The target is the regulatory protein RecX from Thermotoga maritima. The site in question spans several helices and nearby loops, with many basic and aromatic side chains.

Target sequence: MDYYQWRKKNRGKKRNLQAKKPLNYALRLLKYRVRFEDELRERLKKQGFADEEVESTITTLKKQGYLDDEKAAYLFALDEMRLKLFGPRVVKMKLKSLGVDEEIIERAIEKALEEIDFHEELKRLKGRFKDRWELRDYLYRRGFDSSLIEEILNKIDGGEE

Starting minibinder, 86 residues: GLTPEQQTEKDIKEHIKGFEEAMEMHKNGENVDDVVEELERVASEVLDTQQYVMMQGLPEEKEKEYMELLKEIKELIDDALDLVDD

Folding the sequences together gives this model.
Amino acid sequence: MDYYQWRKKNRGKKRNLQAKKPLNYALRLLKYRVRFEDELRERLKKQGFADEEVESTITTLKKQGYLDDEKAAYLFALDEMRLKLFGPRVVKMKLKSLGVDEEIIERAIEKALEEIDFHEELKRLKGRFKDRWELRDYLYRRGFDSSLIEEILNKIDGGEE
Amino acid sequence: GLTPEQQTEKDIKEHIKGFEEAMEMHKNGENVDDVVEELERVASEVLDTQQYVMMQGLPEEKEKEYMELLKEIKELIDDALDLVDD
Repeated sequence: MDYYQWRKKNRGKKRNLQAKKPLNYALRLLKYRVRFEDELRERLKKQGFADEEVESTITTLKKQGYLDDEKAAYLFALDEMRLKLFGPRVVKMKLKSLGVDEEIIERAIEKALEEIDFHEELKRLKGRFKDRWELRDYLYRRGFDSSLIEEILNKIDGGEE
Repeated sequence: GLTPEQQTEKDIKEHIKGFEEAMEMHKNGENVDDVVEELERVASEVLDTQQYVMMQGLPEEKEKEYMELLKEIKELIDDALDLVDD
């Protein structure tokens, strides 16, 4: 079934919730990846669970250690910056869109920046660009600010013989 | 190179194809965990495209068009995730 047929068939469909518990639904979502509290809350609400059940489920999962936005945001920032080469501004926007609290986002990004060696991650990309200006523009467009860009580029150049 | 609009449209086509491939896996009886993993991967890529679109300075009506389409794709993926993991 192609995308457009699937779209028509399933638009507006609602799941039957009478045989399911919100905790069991939430645990299945968490089986596949780490999730943020507000992200999970919105998924539970979309399924039609009552607000009280949703909040009780969130509280239980936090107490049991299945939800930890501080740790999740840090790991997310590491992956986005190290593996996808996104800068702090883009990572902040992504975490905001996932409903993560602003103070948690800021700490996660600061902690991730302390652990990433950008000059090693970007060393092989230096050869793809004609000059320092082109690489600087590339980094800016990926969410790096000017001071961080200069710091990275100075380390790359300073690593020469 | 591709213009921002060309890149966005290319990415959207790839997301739709990725969704269709995941649903074909499900239809063929492949492991539910593998189907869910593919759907979650496509959802992550949709988010990446949304952030790319917001960074390009496109005309307002064009940005809105792309963001609405990407939102619809994300919602369809979420609905599929709930259906396949019942």

Every structure and binding outcome here is a computational prediction, and none comes from an assay. Each mutant is built on the current lead, the best design so far, and compared with it.

## Mutant 1

Is D48Y+E75T likely to gain or lose affinity? Likely neither: it fares as poorly as the start, which remains the current lead. Neither design docks convincingly, so contacts cannot explain the result.

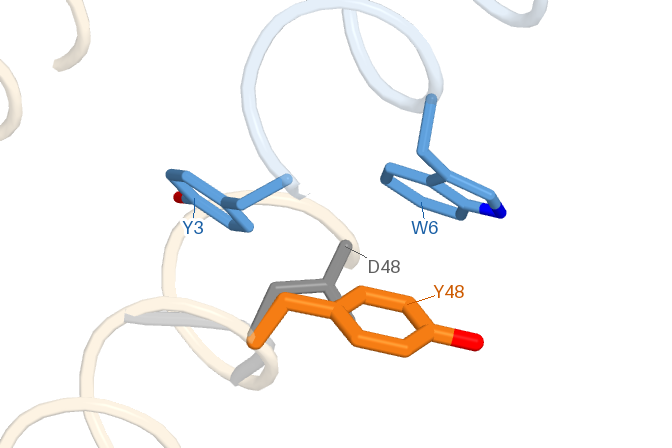
D48Y with target Tyr3 and Trp6, the old binder overlaid on the new pose (old side chain gray, new orange, target blue). In every panel, a dashed line is a polar contact in that particular model; some don't hold up in repeat predictions, and the text doesn't count them.

## Mutant 2

Does F19M+L76I+D82Q weaken binding? No, predicted binding stays equally poor. These changes to helices 1 and 3 leave the binder's placement uncertain and are dropped.

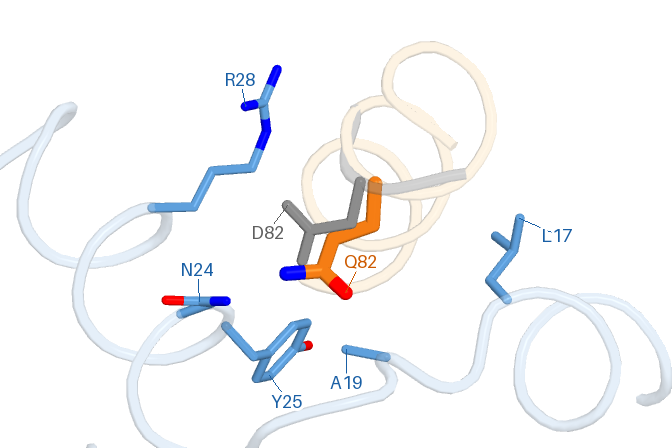
D82Q, old binder overlaid on the new pose, with target Leu17, Tyr25 and Arg28.

## Mutant 3

Is the binder worse after L47S+D82Q? No, it is predicted to bind just as poorly. With helices 2 and 3 altered, there is still no reliable pose, so we keep the start.

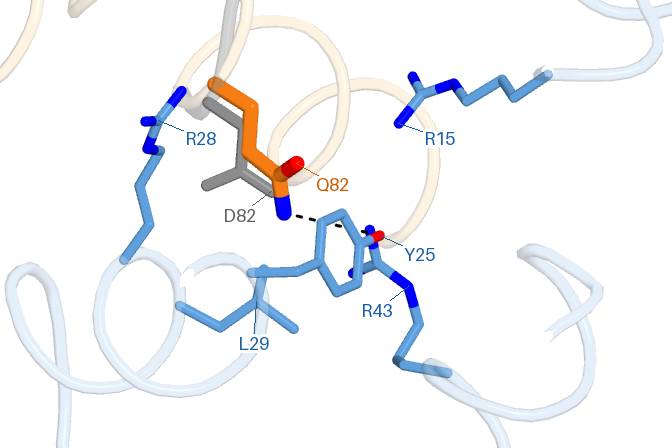
D82Q, old binder overlaid on the new pose, with target Arg15, Tyr25 and Arg43.

## Mutant 4

What does Q51I do to the complex? It is predicted to strengthen it greatly. The binder now docks convincingly, with Ile51 of helix 2 against target Val90, Met93 and Lys94. A branched hydrocarbon probably suits this greasy patch, lysine's carbon chain included, better than polar glutamine. This becomes the current lead.

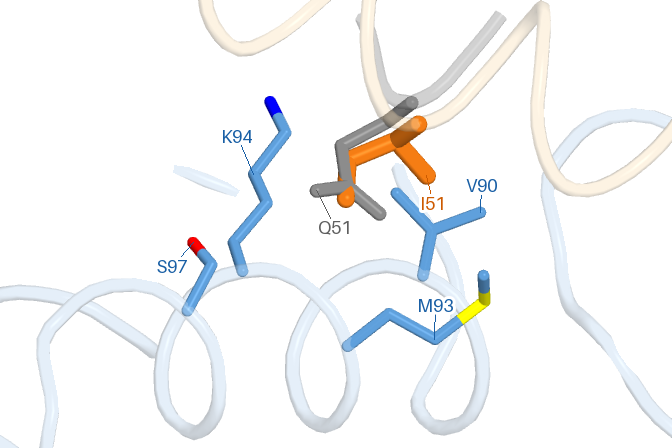
Q51I with target Val90, Met93 and Lys94.

## Mutant 5

Should we expect E20K+V36I to gain or lose affinity? Likely to lose a little, so both are dropped. In helix 1, Lys20 turns a repulsion with target Asp2 into a salt bridge, but loses glutamate's packing and backbone hydrogen bond with target Tyr3. That trade may be unfavorable, though Ile36, still against target Tyr32, could share the blame.

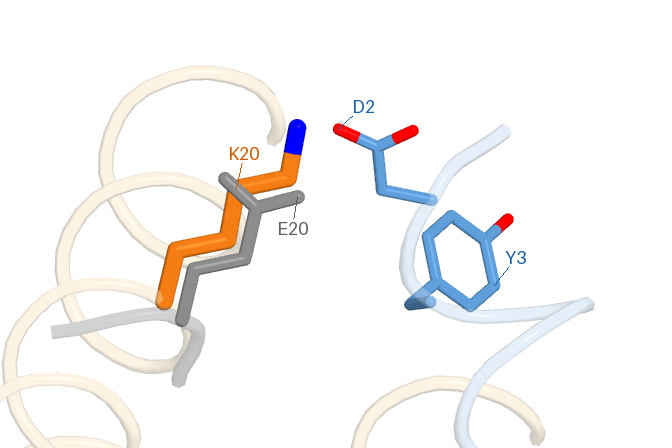
E20K with target Asp2 and Tyr3.

## Mutant 6

Does M54Q+L69E+D85M weaken binding? No, predicted binding strengthens, and all three carry forward. In helix 3, Met85 gives up aspartate's hydrogen bond to target Tyr32 but still lies against it, perhaps a better match for an aromatic ring. Binder Gln54 loses most of its contact with target Met93, and position 69 has no lasting partner. No single mutation can claim the gain.

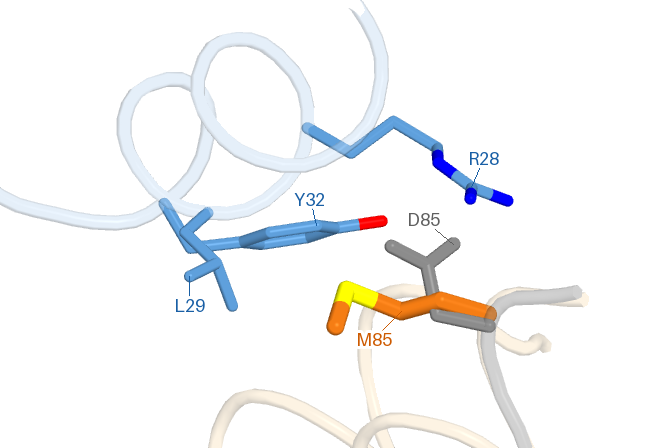
D85M with target Arg28, Leu29 and Tyr32.

## Mutant 7

Is the binder worse after I73L+D79N? No, modelled binding is about the same, and the current lead stays. Binder Leu73 still meets target Tyr3. Asn79 exchanges a salt bridge to target Lys46 for hydrogen bonds to Asn10 and Arg15, while binder Asp78 takes over the bridge, possibly compensating.

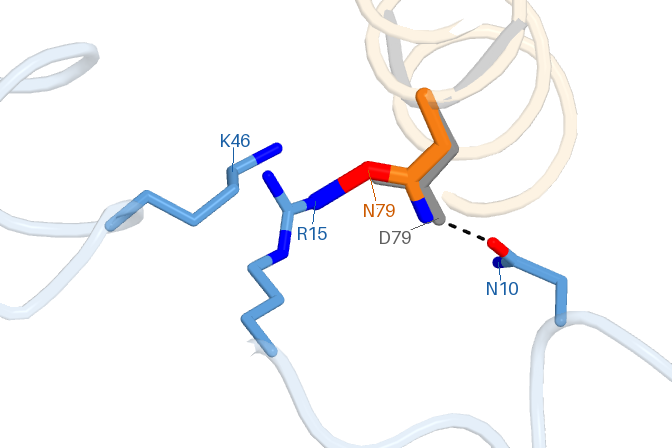
D79N with target Asn10, Arg15 and Lys46.

## Mutant 8

What does E5K+I16K+L76A do to the complex's strength? Nothing notable is predicted, so none is kept. Binder Leu76 touches target Tyr3, Trp6, Arg7 and Asn10, whereas small alanine reaches only Arg7. Binder Lys16 adds packing and a hydrogen bond with target Tyr4, perhaps offsetting that. Position 5 stays out of steady contact.

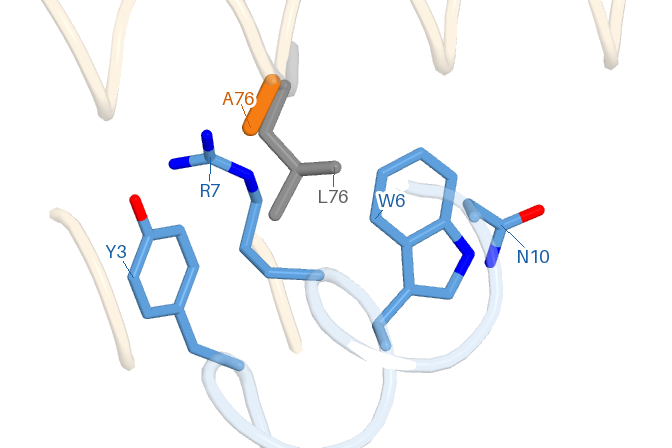
L76A with target Tyr3, Trp6, Arg7 and Asn10.

## Mutant 9

Will M23V+M85W+D86Q gain or lose affinity? Probably neither by prediction, and the current lead holds. Binder Val23 retains contact with target Trp6. Bulky Trp85 leaves target Tyr32 for Lys20, Asn24, Tyr25 and Arg28, while binder Gln86 forfeits a salt bridge to that arginine. New packing may balance the lost attraction.

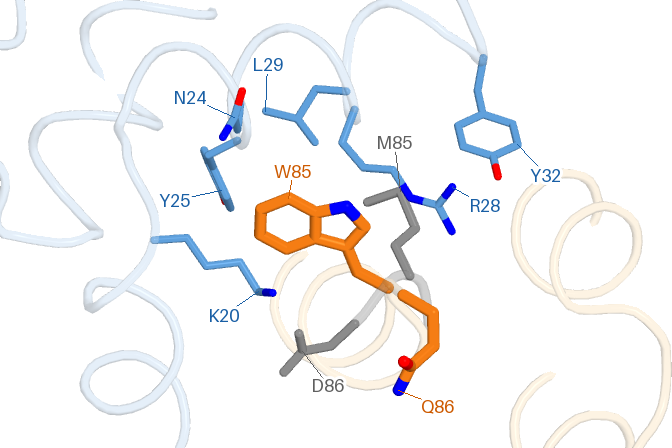
M85W+D86Q with target Lys20, Asn24, Tyr25, Arg28 and Tyr32.

## Mutant 10

Does E72D weaken binding? No, computed binding looks unaffected, and the mutation is set aside. The shorter acid on helix 3 preserves the salt bridge to target Arg7 and adds one to Arg11. An extra bridge need not help, perhaps because water competes for these charges.

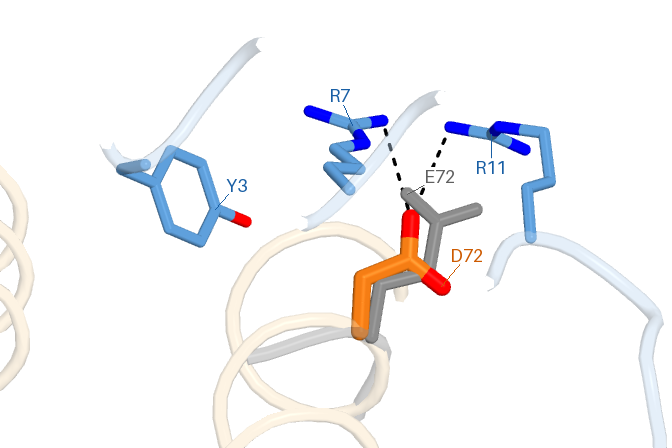
E72D with target Tyr3, Arg7 and Arg11.

## Mutant 11

Does H15F+I16K make a worse binder? No, predicted binding is similar, and neither is adopted. Binder Lys16 again reaches target Tyr4 as well as Tyr3, while Phe15, like histidine, finds no regular partner. Binder Leu76 and Leu83 slip off target Trp6, which may cancel any benefit.

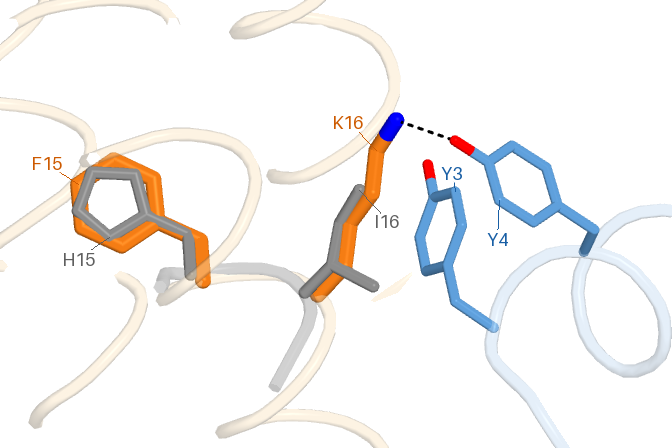
H15F+I16K with target Tyr3 and Tyr4.

## Mutant 12

What does E37N+L76A do to the complex? It strengthens it slightly in the model, giving a new current lead. Binder Asn37 grazes target Tyr32, where glutamate had no steady contact, and Ala76 surrenders most of leucine's packing. Binder Asp79 and Ala80 replace Leu83 against target Trp6. Alanine may allow this resettling, but the contacts offer no clear explanation.

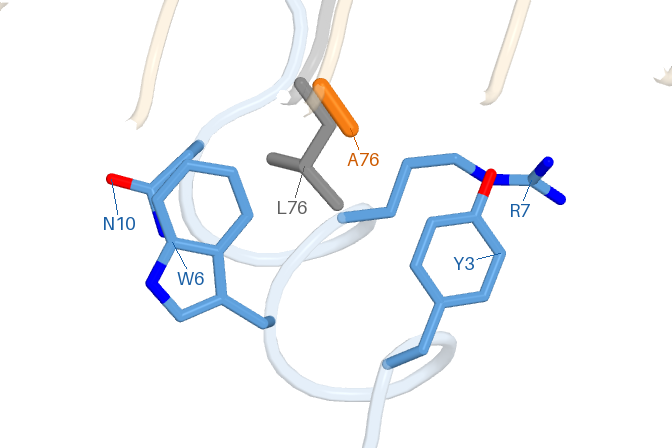
L76A with target Tyr3, Trp6, Arg7 and Asn10.

## Mutant 13

Is D33I+S44W+E72R likely to gain or lose affinity? Predicted affinity holds, as does the current lead. Binder Ile33 loses a salt bridge to target Lys31, and Arg72 loses one to target Arg11 while facing the like-charged Arg7. Binder Trp44 swaps a hydrogen bond to target Lys84 for packing against Arg33, Phe76 and Leu98, which may repay those losses.

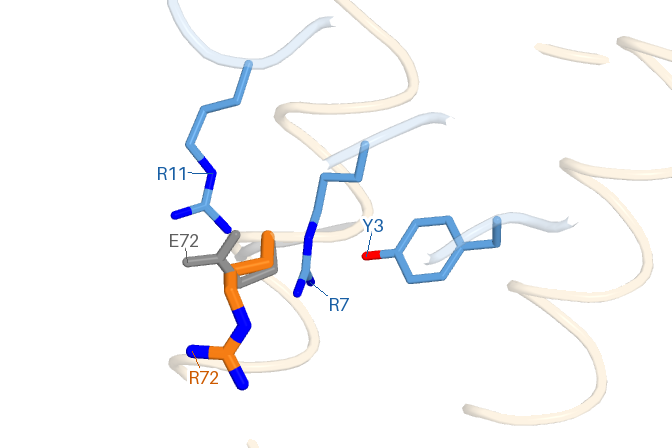
E72R with target Tyr3, Arg7 and Arg11.

## Mutant 14

Does L47H+E72W weaken binding? No, modelled binding looks unchanged, and both are left behind. Binder His47 keeps leucine's contacts with target Lys94 and Leu98 and adds a hydrogen bond to Ser97. Binder Trp72 still rests on target Arg7 but cannot form the salt bridge to Arg11. Preserved packing may be enough.

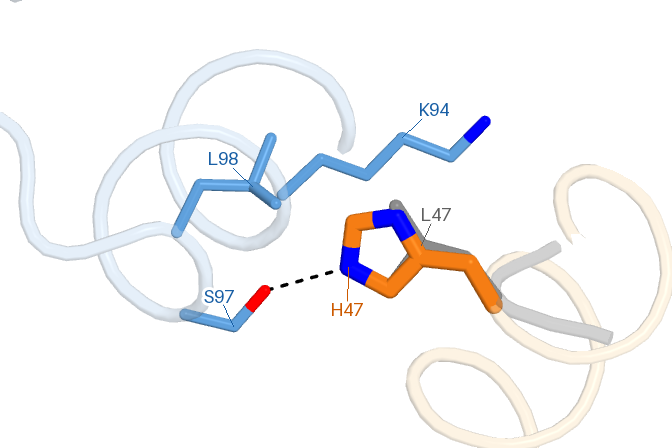
L47H with target Lys94, Ser97 and Leu98.

## Mutant 15

Is the binder worse after A80F+D82Q+M85W? Yes, it is predicted to bind worse, so we discard it. Neutral Gln82 loses aspartate's salt bridge to target Arg43 and hydrogen bonds to Tyr25 and Gln47. That network is a plausible cause, but binder Phe80, still on target Trp6, and Trp85, spreading onto target Tyr25 and Arg28, also add bulk.

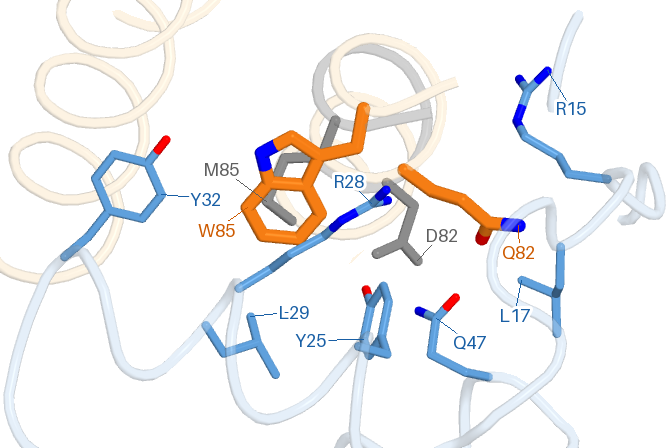
D82Q+M85W with target Arg15, Tyr25, Tyr32 and Gln47.

## Mutant 16

What does D79N alone do to the complex? Nothing notable in the prediction, so Asp79 stays. Asparagine still touches target Trp6 and hydrogen-bonds to the backbone of Asn10. Binder Glu75 inherits the salt bridge to target Lys46, again suggesting that neighboring acids cover for one another.

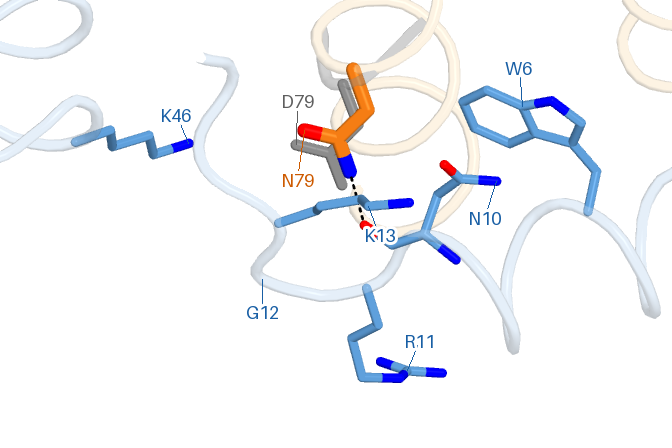
D79N with target Trp6, Asn10 and Lys46.

## Mutant 17

Should M55Q gain or lose affinity? Neither is expected, and it is not retained. On helix 2, glutamine loses contact with target Val90, keeps Met93 and hydrogen-bonds to Arg89. This position seems to border the hydrophobic patch, where a polar group can find a partner.

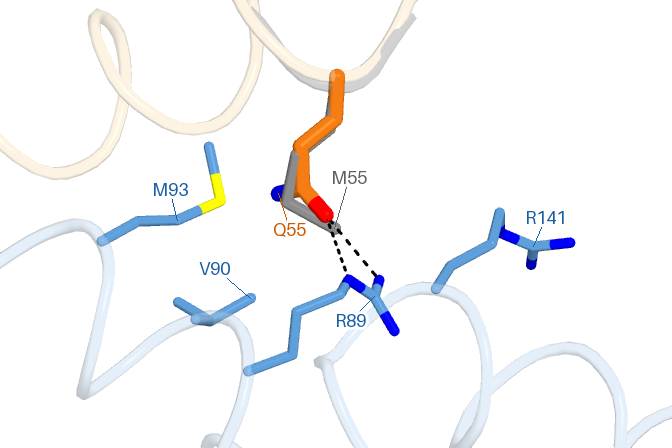
M55Q with target Arg89, Val90 and Met93.

## Mutant 18

Does D48E+I51V+M85R weaken binding? Yes, in the model it does, and the current lead stands. Binder Arg85 still touches target Leu29 and Tyr32 but brings positive charge near Arg35 and Arg43. Binder Glu48 loses the salt bridge to target Lys84, and Val51 covers isoleucine's patch with one carbon fewer. Any of these could contribute.

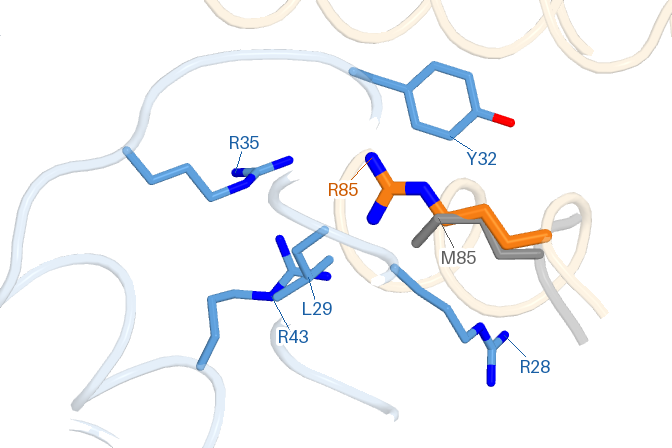
M85R with target Leu29, Tyr32, Arg35 and Arg43.

## The design and its target

The best design is mutant 12, which carries E37N+Q51I+M54Q+L69E+L76A+D85M and is predicted to bind far better than the start.

Final sequence: GLTPEQQTEKDIKEHIKGFEEAMEMHKNGENVDDVVNELERVASEVLDTQIYVQMQGLPEEKEKEYMEELKEIKEAIDDALDLVMD

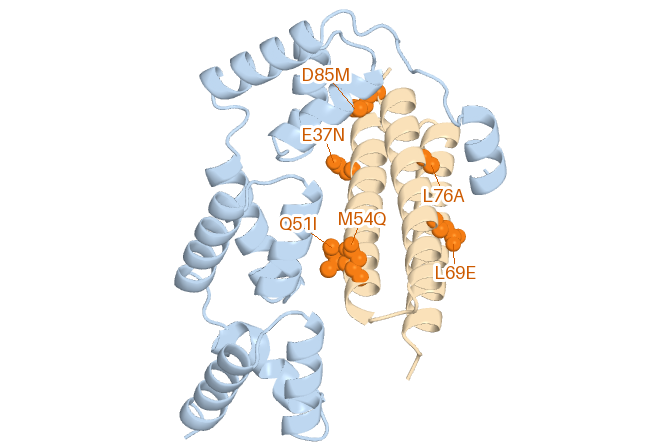
The final complex, target pale blue and binder pale orange, with side chains that differ from the start as orange spheres.

So what does RecX want? Most clearly, the predictions favor hydrophobic isoleucine at binder position 51, against target Val90, Met93 and Lys94, flanked by side chains at 47 and 55 that can be more polar. Binder Ile16, Phe19, Met23 and Ala80 provide a nonpolar face for target Tyr3, Tyr4 and Trp6.

With less certainty, since the mutations came in groups, the predictions favor Asp48 for target Lys84 and Lys94, Asp82 for target Arg43, Tyr25 and Gln47, Glu20 for the backbone of target Tyr3, and uncharged methionine at 85 for target Leu29 and Tyr32. They argue against glutamine at 51 and, more tentatively, against positive charge at 20 or 85 and neutralizing 82 while enlarging its neighbors. Positions 72 and 79 tolerate change, with little predicted reward for rearranging their salt bridges.